The binder covers a mostly helical, glutamate- and aspartate-rich surface of the tellurite resistance protein TerB from Oscillatoriales. It is a 92-residue minibinder that engages this surface mainly through its second and third helices. All structures and outcomes here are computed predictions, plausible but untested by experiment.

Target sequence: MKYQEIFDVEITSKQKLTPEEAVAAIVMVAVYANGQPSEEENEEAINIINTQDIFDSYSVDEFQEMIDKITKLLNEEGIGVLFRTAAESITDDLGEIAFQAVAEMVLVDQKIDEDEESFLSQLAEALDISEDVAQDMIDELIDEDEEAFS

Starting binder: SEDEELDRIEYRARYEARSAAELFAIAIEYLRALRRFLRARGISTRRIERAHYRLMVPLIRRGLGMTLRERAREVVRALRALRRLFRRMVRE

Predicted structure:
């Protein structure tokens, strides 16, 4: 099964994440899931993180410090430790926000390949989001795109 | 007024951004303003948020061959499309 190095890790970092930081970390995990992202892919991810309203009160410096903290954790301890640390820090409500942000990023071209579908399925499971709820969230994103651009 | 605030942000995006990063940060400022206006009316912000992301991603991806001035024009065009969507949502 692909992505076992992300989802099957049970070790957390000594570096703690807030529930809000865990949302950003999960988006970053998705970006790095298949290796180093391009500069454009990284900027796209930072953009979708920054648009989440849970970060509206963050200053530019606070937001950058959060991204630097997550990137350092990723580089020093690995993607699986980053994910597990985030998953254990996140609340249920923020877990759904994180899942939606990742799904939104994956659905930008309105097509999901087999690897992306597998990643979303394993992410939903790891965040205790039922298959039905995850599918409803994906379907709603597709419908909203049609309304926004019609 | 709301129109004056949106006009000011559009002006900054068009004429005052000094980098692509600053330009996209101004676009986020515009989204935050629209969210605030919709929330004041009890209108869901999801439609505006999704539209913003869908308009900005192509501009991020296509930017490799564009000057900053070209990017600014495209971003302002996208912001104005969001403004039209906002006006429709308020009328509904």
């Amino acid at each position: 099964m692909k992505y076992q190095e992300i989802f099957d890790v049970e070790i957390t970092s000594k570096q703690k994440l807030t529930p809000e930081e865990a949302v950003a970390a999960i988006v970053m995990v998705a970006v790095y899931a298949n290796g180093q992202p391009s500069e454009e892919e990284n900027e796209e991810a930072i953009n979708i993180i920054n648009t989440q309203d849970i970060f509206d009160s963050y200053s530019v410096d606070e937001f950058q410090e959060m991204i630097d903290k997550i990137t350092k954790l990723l580089n020093e301890e690995g993607i699986g430790v980053l994910f597990r640390t985030a998953a254990e820090s996140i609340t249920d409500d923020l877990g759904e926000i994180a899942f939606q942000a990742v799904a939104e990023m994956v659905l930008v071209d309105q097509k999901i390949d087999e690897d992306e579908e597998s990643f979303l399925s394993q992410l939903a499971e790891a965040l205790d989001i039922s298959e039905d709820v995850a599918q409803d969230m994906i379907d709603e994103l597709i419908d909203e795109d049609e309304e926004a651009f019609s | 007024s709301e129109d004056e605030e949106l006009d000011r942000i559009e002006y900054r995006a068009r004429y005052e951004a000094r980098s692509a990063a600053e330009l996209f940060a101004i676009a986020i400022e515009y989204l935050r303003a629209l969210r605030r206006f919709l929330r004041a009316r009890g209108i869901s912000t999801r439609r505006i948020e999704r539209a913003h992301y869908r308009l900005m991603v192509p501009l991020i991806r296509r930017g490799l061959g564009m000057t900053l001035r070209e990017r600014a024009r495209e971003v302002v065009r996208a912001l104005r499309a969001l403004r039209r969507l906002f006006r429709r949502m308020v009328r509904e």

Each mutant is made from, and compared with, the baseline, meaning the best design so far. Substituted residues belong to the binder, and their contact partners to the target.

The first mutant changes Arg46 to Ala, removing a helix 3 side chain that lies against target Glu144 in a salt bridge. Our model suggests that this hinders recognition. No reliable complex emerges, and the lost charge pair is a likely cause.

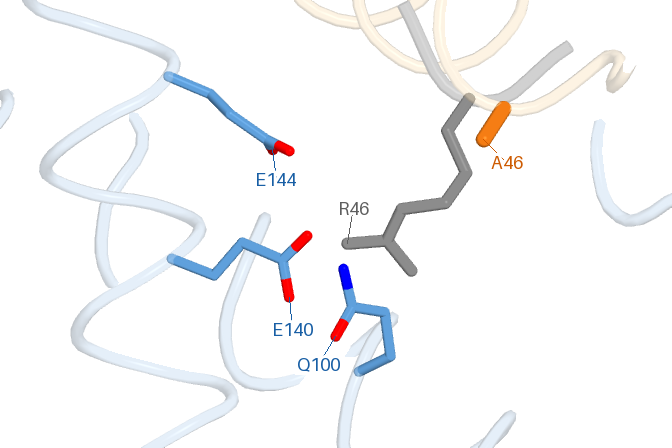
Arg46 to Ala near target Gln100, Glu140 and Glu144, with the old side chain gray, the new one orange and target residues blue. Each close-up shows one of several predicted models, with close polar atoms joined by dashes; some don't hold up in repeat predictions, and the text doesn't count them.

On helix 2, Ile28 to Gly is combined with Arg32 to Gln. Ile28 rests on target Asn50 and Thr51, while Arg32 hydrogen-bonds to Asn50 and pairs with Asp56. Predicted affinity is severely compromised, and the binder cannot be placed with confidence. Lost packing, lost charge and glycine's weak helix propensity may all contribute.

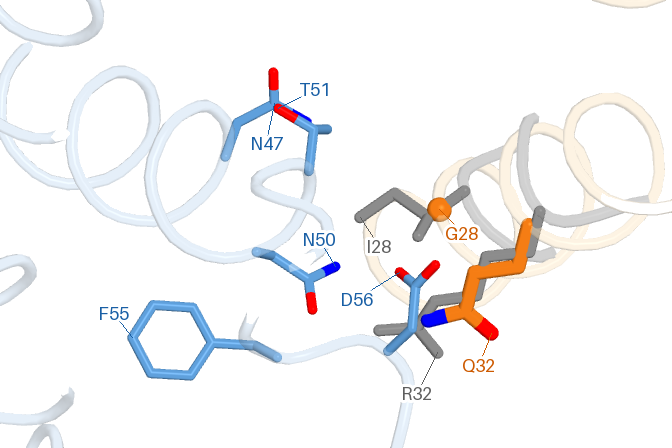
Ile28 to Gly and Arg32 to Gln, with target Asn47, Asn50, Thr51, Phe55 and Asp56.

Phe24 to Asn replaces a helix 2 ring that only grazes target Glu43. Modelled binding is essentially no different, and the baseline stays. Asn24 hydrogen-bonds to Glu43, which also gains a salt bridge from binder Arg71, while binder Arg39 loses its packing against Asp53. Such peripheral polar contacts may scarcely repay the cost of displacing water.

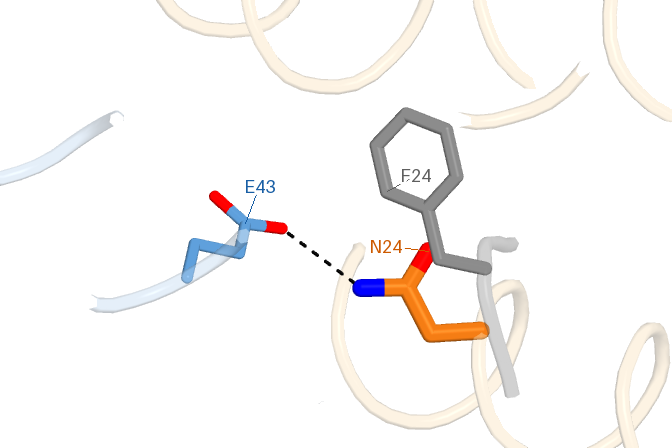
Phe24 to Asn beside target Glu43.

Arg35 to Pro alters a helix 2 residue that hydrogen-bonds to the backbone of target Thr51, touches Asp53 and pairs with Asp56. So edited, the binder is expected to bind far less strongly. No dependable arrangement is found, probably because proline both removes these interactions and distorts the helix.

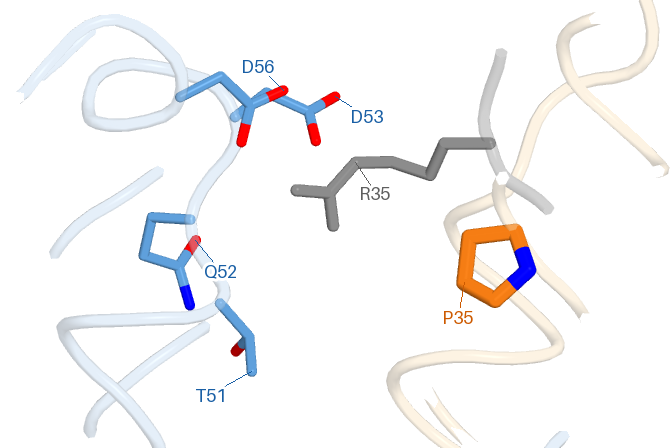
Arg35 to Pro, with target Thr51, Gln52, Asp53 and Asp56.

Arg61 to Tyr replaces the helix 3 salt-bridge partner of target Glu44 and Asp109. Predicted affinity is roughly retained, and the substitution is not kept. Tyr61 lies against Glu40 and Glu44 and hydrogen-bonds to the latter, and binder Ile60 now reaches Glu40, which may offset the lost bridges.

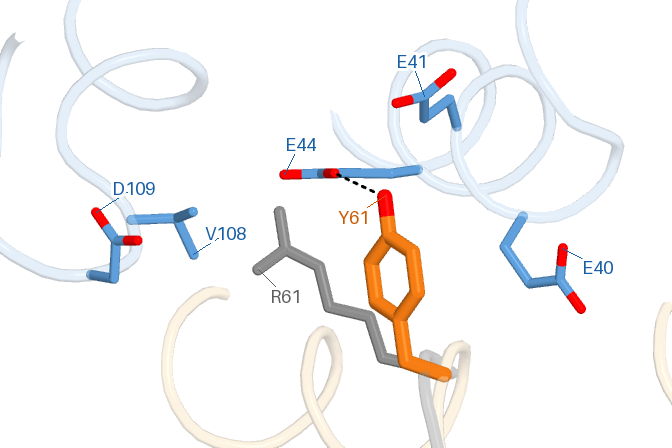
Arg61 to Tyr, with target Glu40, Glu44 and Asp109.

Arg32 to Lys shortens the side chain that engages target Asn50 and Asp56. The model suggests little effect on recognition, so the baseline stands. Lys32 still touches Asp56 but lacks the hydrogen bonds and salt bridge, while binder Arg50 gains contact with Leu141. Those bonds seem dispensable when a long, positive side chain remains.

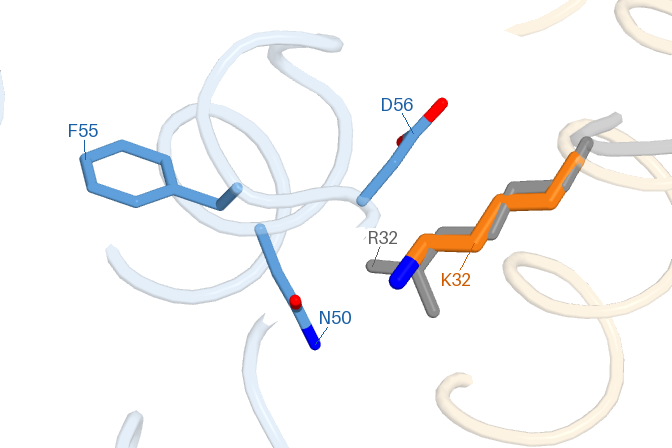
Arg32 to Lys, with target Asn50, Phe55 and Asp56.

Arg46 to Thr puts a small polar residue in place of the partner of target Glu144. Computed affinity is compromised, leaving the bound geometry uncertain. Like alanine, threonine presumably lacks the reach and charge to hold the glutamate.

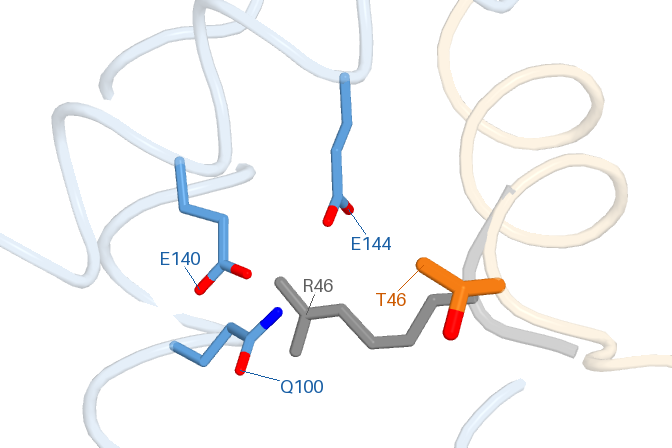
Arg46 to Thr, with target Gln100, Glu140 and Glu144.

Arg46 to Thr is next paired with Tyr53 to Phe, on the same helix. Tyr53 hydrogen-bonds to target Glu44 and nestles against Ile48 and Val108. The pair makes predicted binding weaker, with no well-defined complex. Thr46 alone is already unfavorable, so the loss cannot be assigned to Phe53.

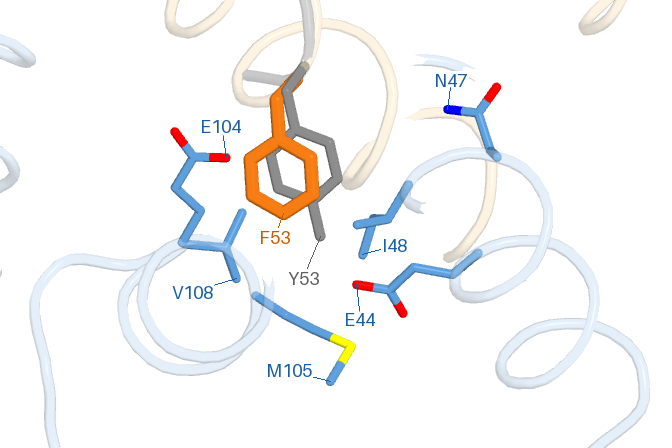
Tyr53 to Phe, with target Glu44, Ile48 and Val108.

Arg47 to Asn shortens a helix 3 residue that lies along target Glu147 and hydrogen-bonds to its backbone. This mutant is expected to bind less strongly. Its contacts cannot be assigned reliably, but asparagine may fall short of that backbone, and it gives up a charge near an acidic stretch.

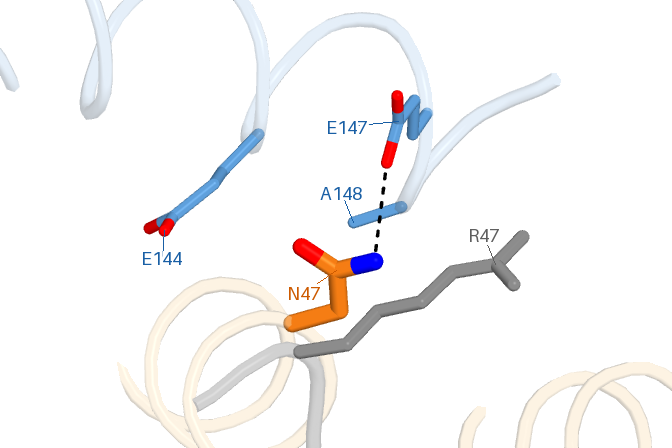
Arg47 to Asn, with target Glu144, Glu147 and Ala148.

Arg35 to Glu reverses the charge facing target Thr51, Asp53 and Asp56. Predicted affinity is greatly diminished versus the baseline, and no convincing complex forms. Because glutamate suits helices, repulsion from the aspartates is a likelier cause than helix damage.

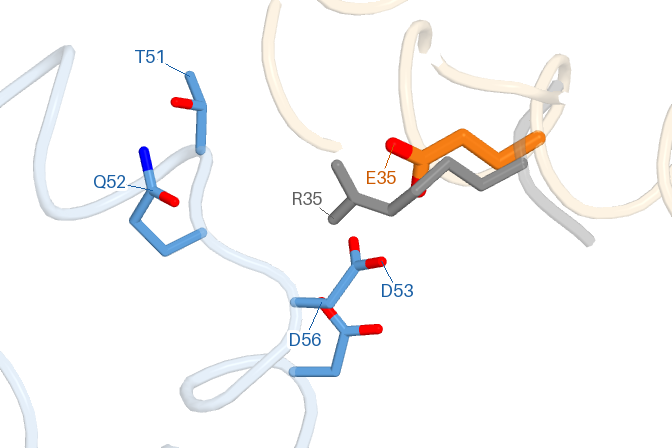
Arg35 to Glu, with target Thr51, Gln52, Asp53 and Asp56.

Arg50 to Lys alters a helix 3 residue bridging target Glu104 and Asp145. Our model suggests that recognition is hardly affected, and arginine stays. Lys50 keeps the Asp145 salt bridge and hydrogen-bonds to the Leu141 backbone, perhaps compensating for the loss of Glu104.

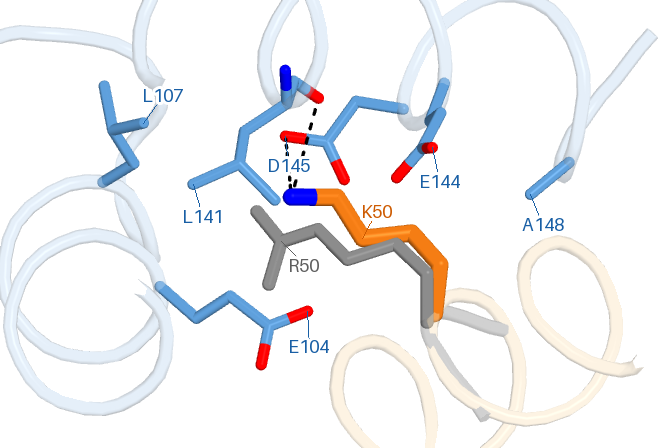
Arg50 to Lys, with target Glu104, Leu141 and Asp145.

Arg35 to Lys is combined with Glu49 to His. Arg35 engages target Thr51, Asp53 and Asp56, and Glu49, on helix 3, sits near the like-charged Asp53. Predicted affinity is greatly improved, and this mutant becomes the baseline. Lys35 keeps the Thr51 backbone bond and pairs with both aspartates. His49 rests on Thr51 and hydrogen-bonds to its backbone and to Glu104, while binder Arg50 trades its Glu104 salt bridge for backbone bonds to Glu104 and Leu107. Relief of repulsion plausibly helps, although neither substitution is tested alone.

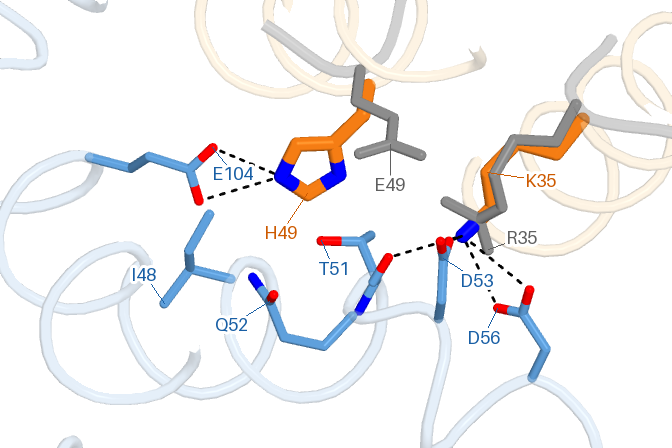
Arg35 to Lys and Glu49 to His, with target Thr51, Asp53, Asp56 and Glu104.

Leu64 to Arg changes a loop residue that, in this baseline, just brushes target Glu40. It makes modelled binding stronger and is carried forward. Arg64 has equally marginal contact, so the contacts do not explain the gain; longer-range attraction to the acidic surface might.

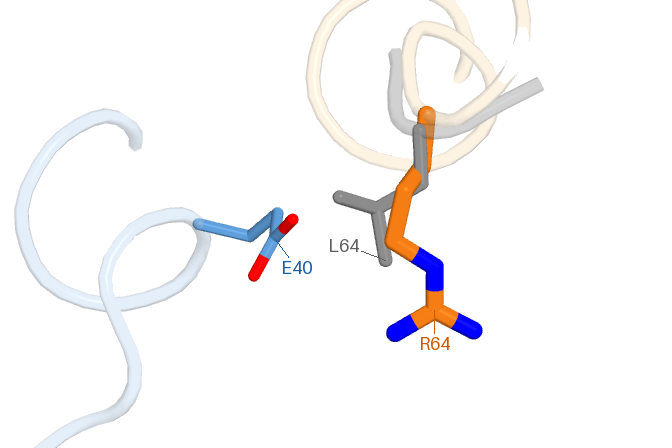
Leu64 to Arg beside target Glu40.

His49 to Arg lengthens the side chain touching target Thr51 and Glu104. The resulting binder is expected to bind more strongly and becomes the baseline. Arg49 still touches and hydrogen-bonds to Thr51, and now forms a salt bridge with Glu104, as binder Arg50 does again. A full positive charge probably suits this acidic site better than largely neutral histidine, though neighboring contacts also shift.

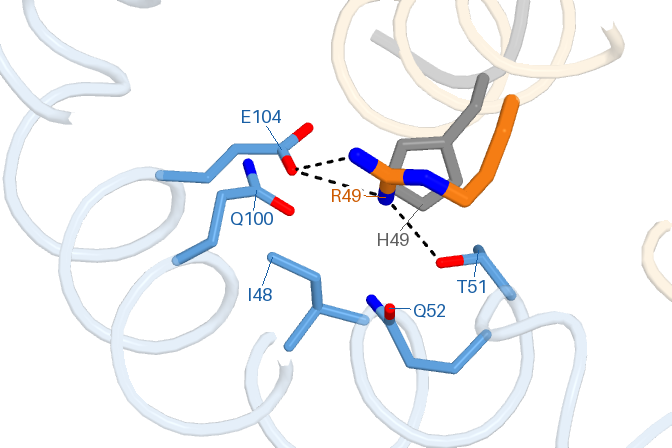
His49 to Arg, with target Thr51, Gln100 and Glu104.

Tyr53 to Phe, now alone, removes the hydroxyl from a residue that hydrogen-bonds to the target's Glu44 backbone and also contacts Asn47, Ile48, Glu104 and Val108. Computed affinity is about the same, and tyrosine stays. Phe53 sits among Ile48, Glu104, Met105 and Val108, suggesting that the ring matters more than the hydrogen bond.

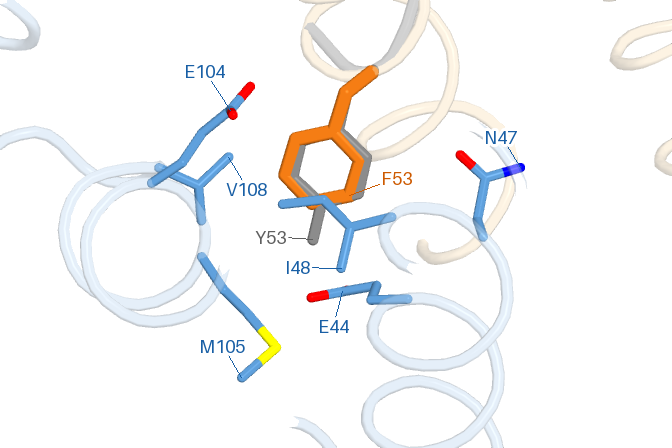
Tyr53 to Phe, with target Glu44, Asn47, Ile48, Glu104, Met105 and Val108.

Arg49 to Lys is combined with Arg50 to Asn. Arg49 engages target Thr51 and Glu104, while Arg50 touches Leu141 and pairs with Glu104, Glu144 and Asp145. The model suggests that the combination hinders recognition, and it is not kept. Lys49 retains the Glu104 bridge but loses the Thr51 hydrogen bond, and Asn50 only hydrogen-bonds to Glu144. Since lysine is tolerated at position 50 in the starting design, lost charge there is a plausible cause, but the two effects are not separated.

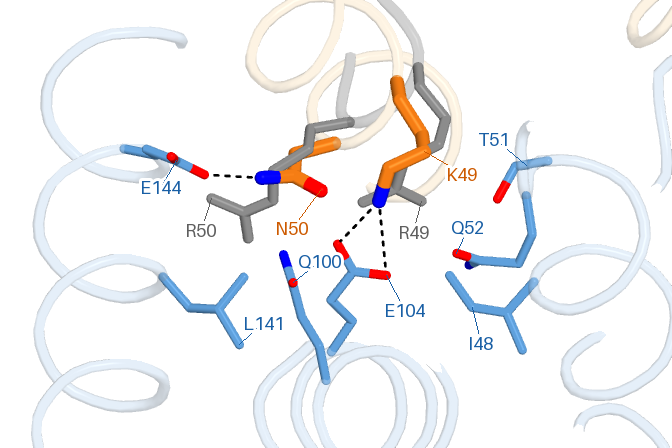
Arg49 to Lys and Arg50 to Asn, with target Thr51, Glu104, Leu141 and Glu144.

The best design carries Arg35 to Lys, Glu49 to Arg and Leu64 to Arg, and is predicted to bind far better than the start. Its interface is modelled with confidence, and here Arg64 does form a salt bridge with target Glu40.

Final binder: SEDEELDRIEYRARYEARSAAELFAIAIEYLRALKRFLRARGISTRRIRRAHYRLMVPLIRRGRGMTLRERAREVVRALRALRRLFRRMVRE

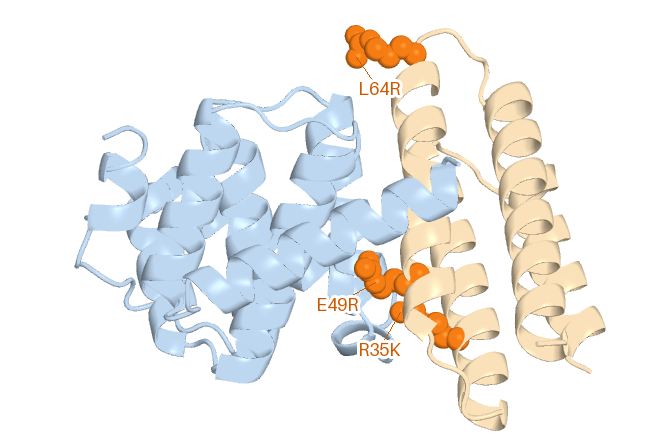
The final complex, with the target pale blue, the binder pale orange and side chains that differ from the start as orange spheres.

The predictions favor long, positive side chains facing this target's carboxylates: Arg or Lys at binder positions 32 and 35 near target Asp56, Arg49 and Arg or Lys at 50 near target Glu104, and Arg46 and Arg47 toward the target's acidic C-terminal end. Arginine is also preferred to leucine at 64. Packing comes from an aromatic ring at 53 against target Ile48 and Val108, supported by binder Ile28, Leu31, Val57 and Ile60, none of which is varied alone. Positions 24 and 61 tolerate the alternatives tried. The predictions argue against acidic residues at 35 and probably 49, proline or possibly glycine in helix 2, and short, neutral replacements at 46, 47 and probably 32 and 50.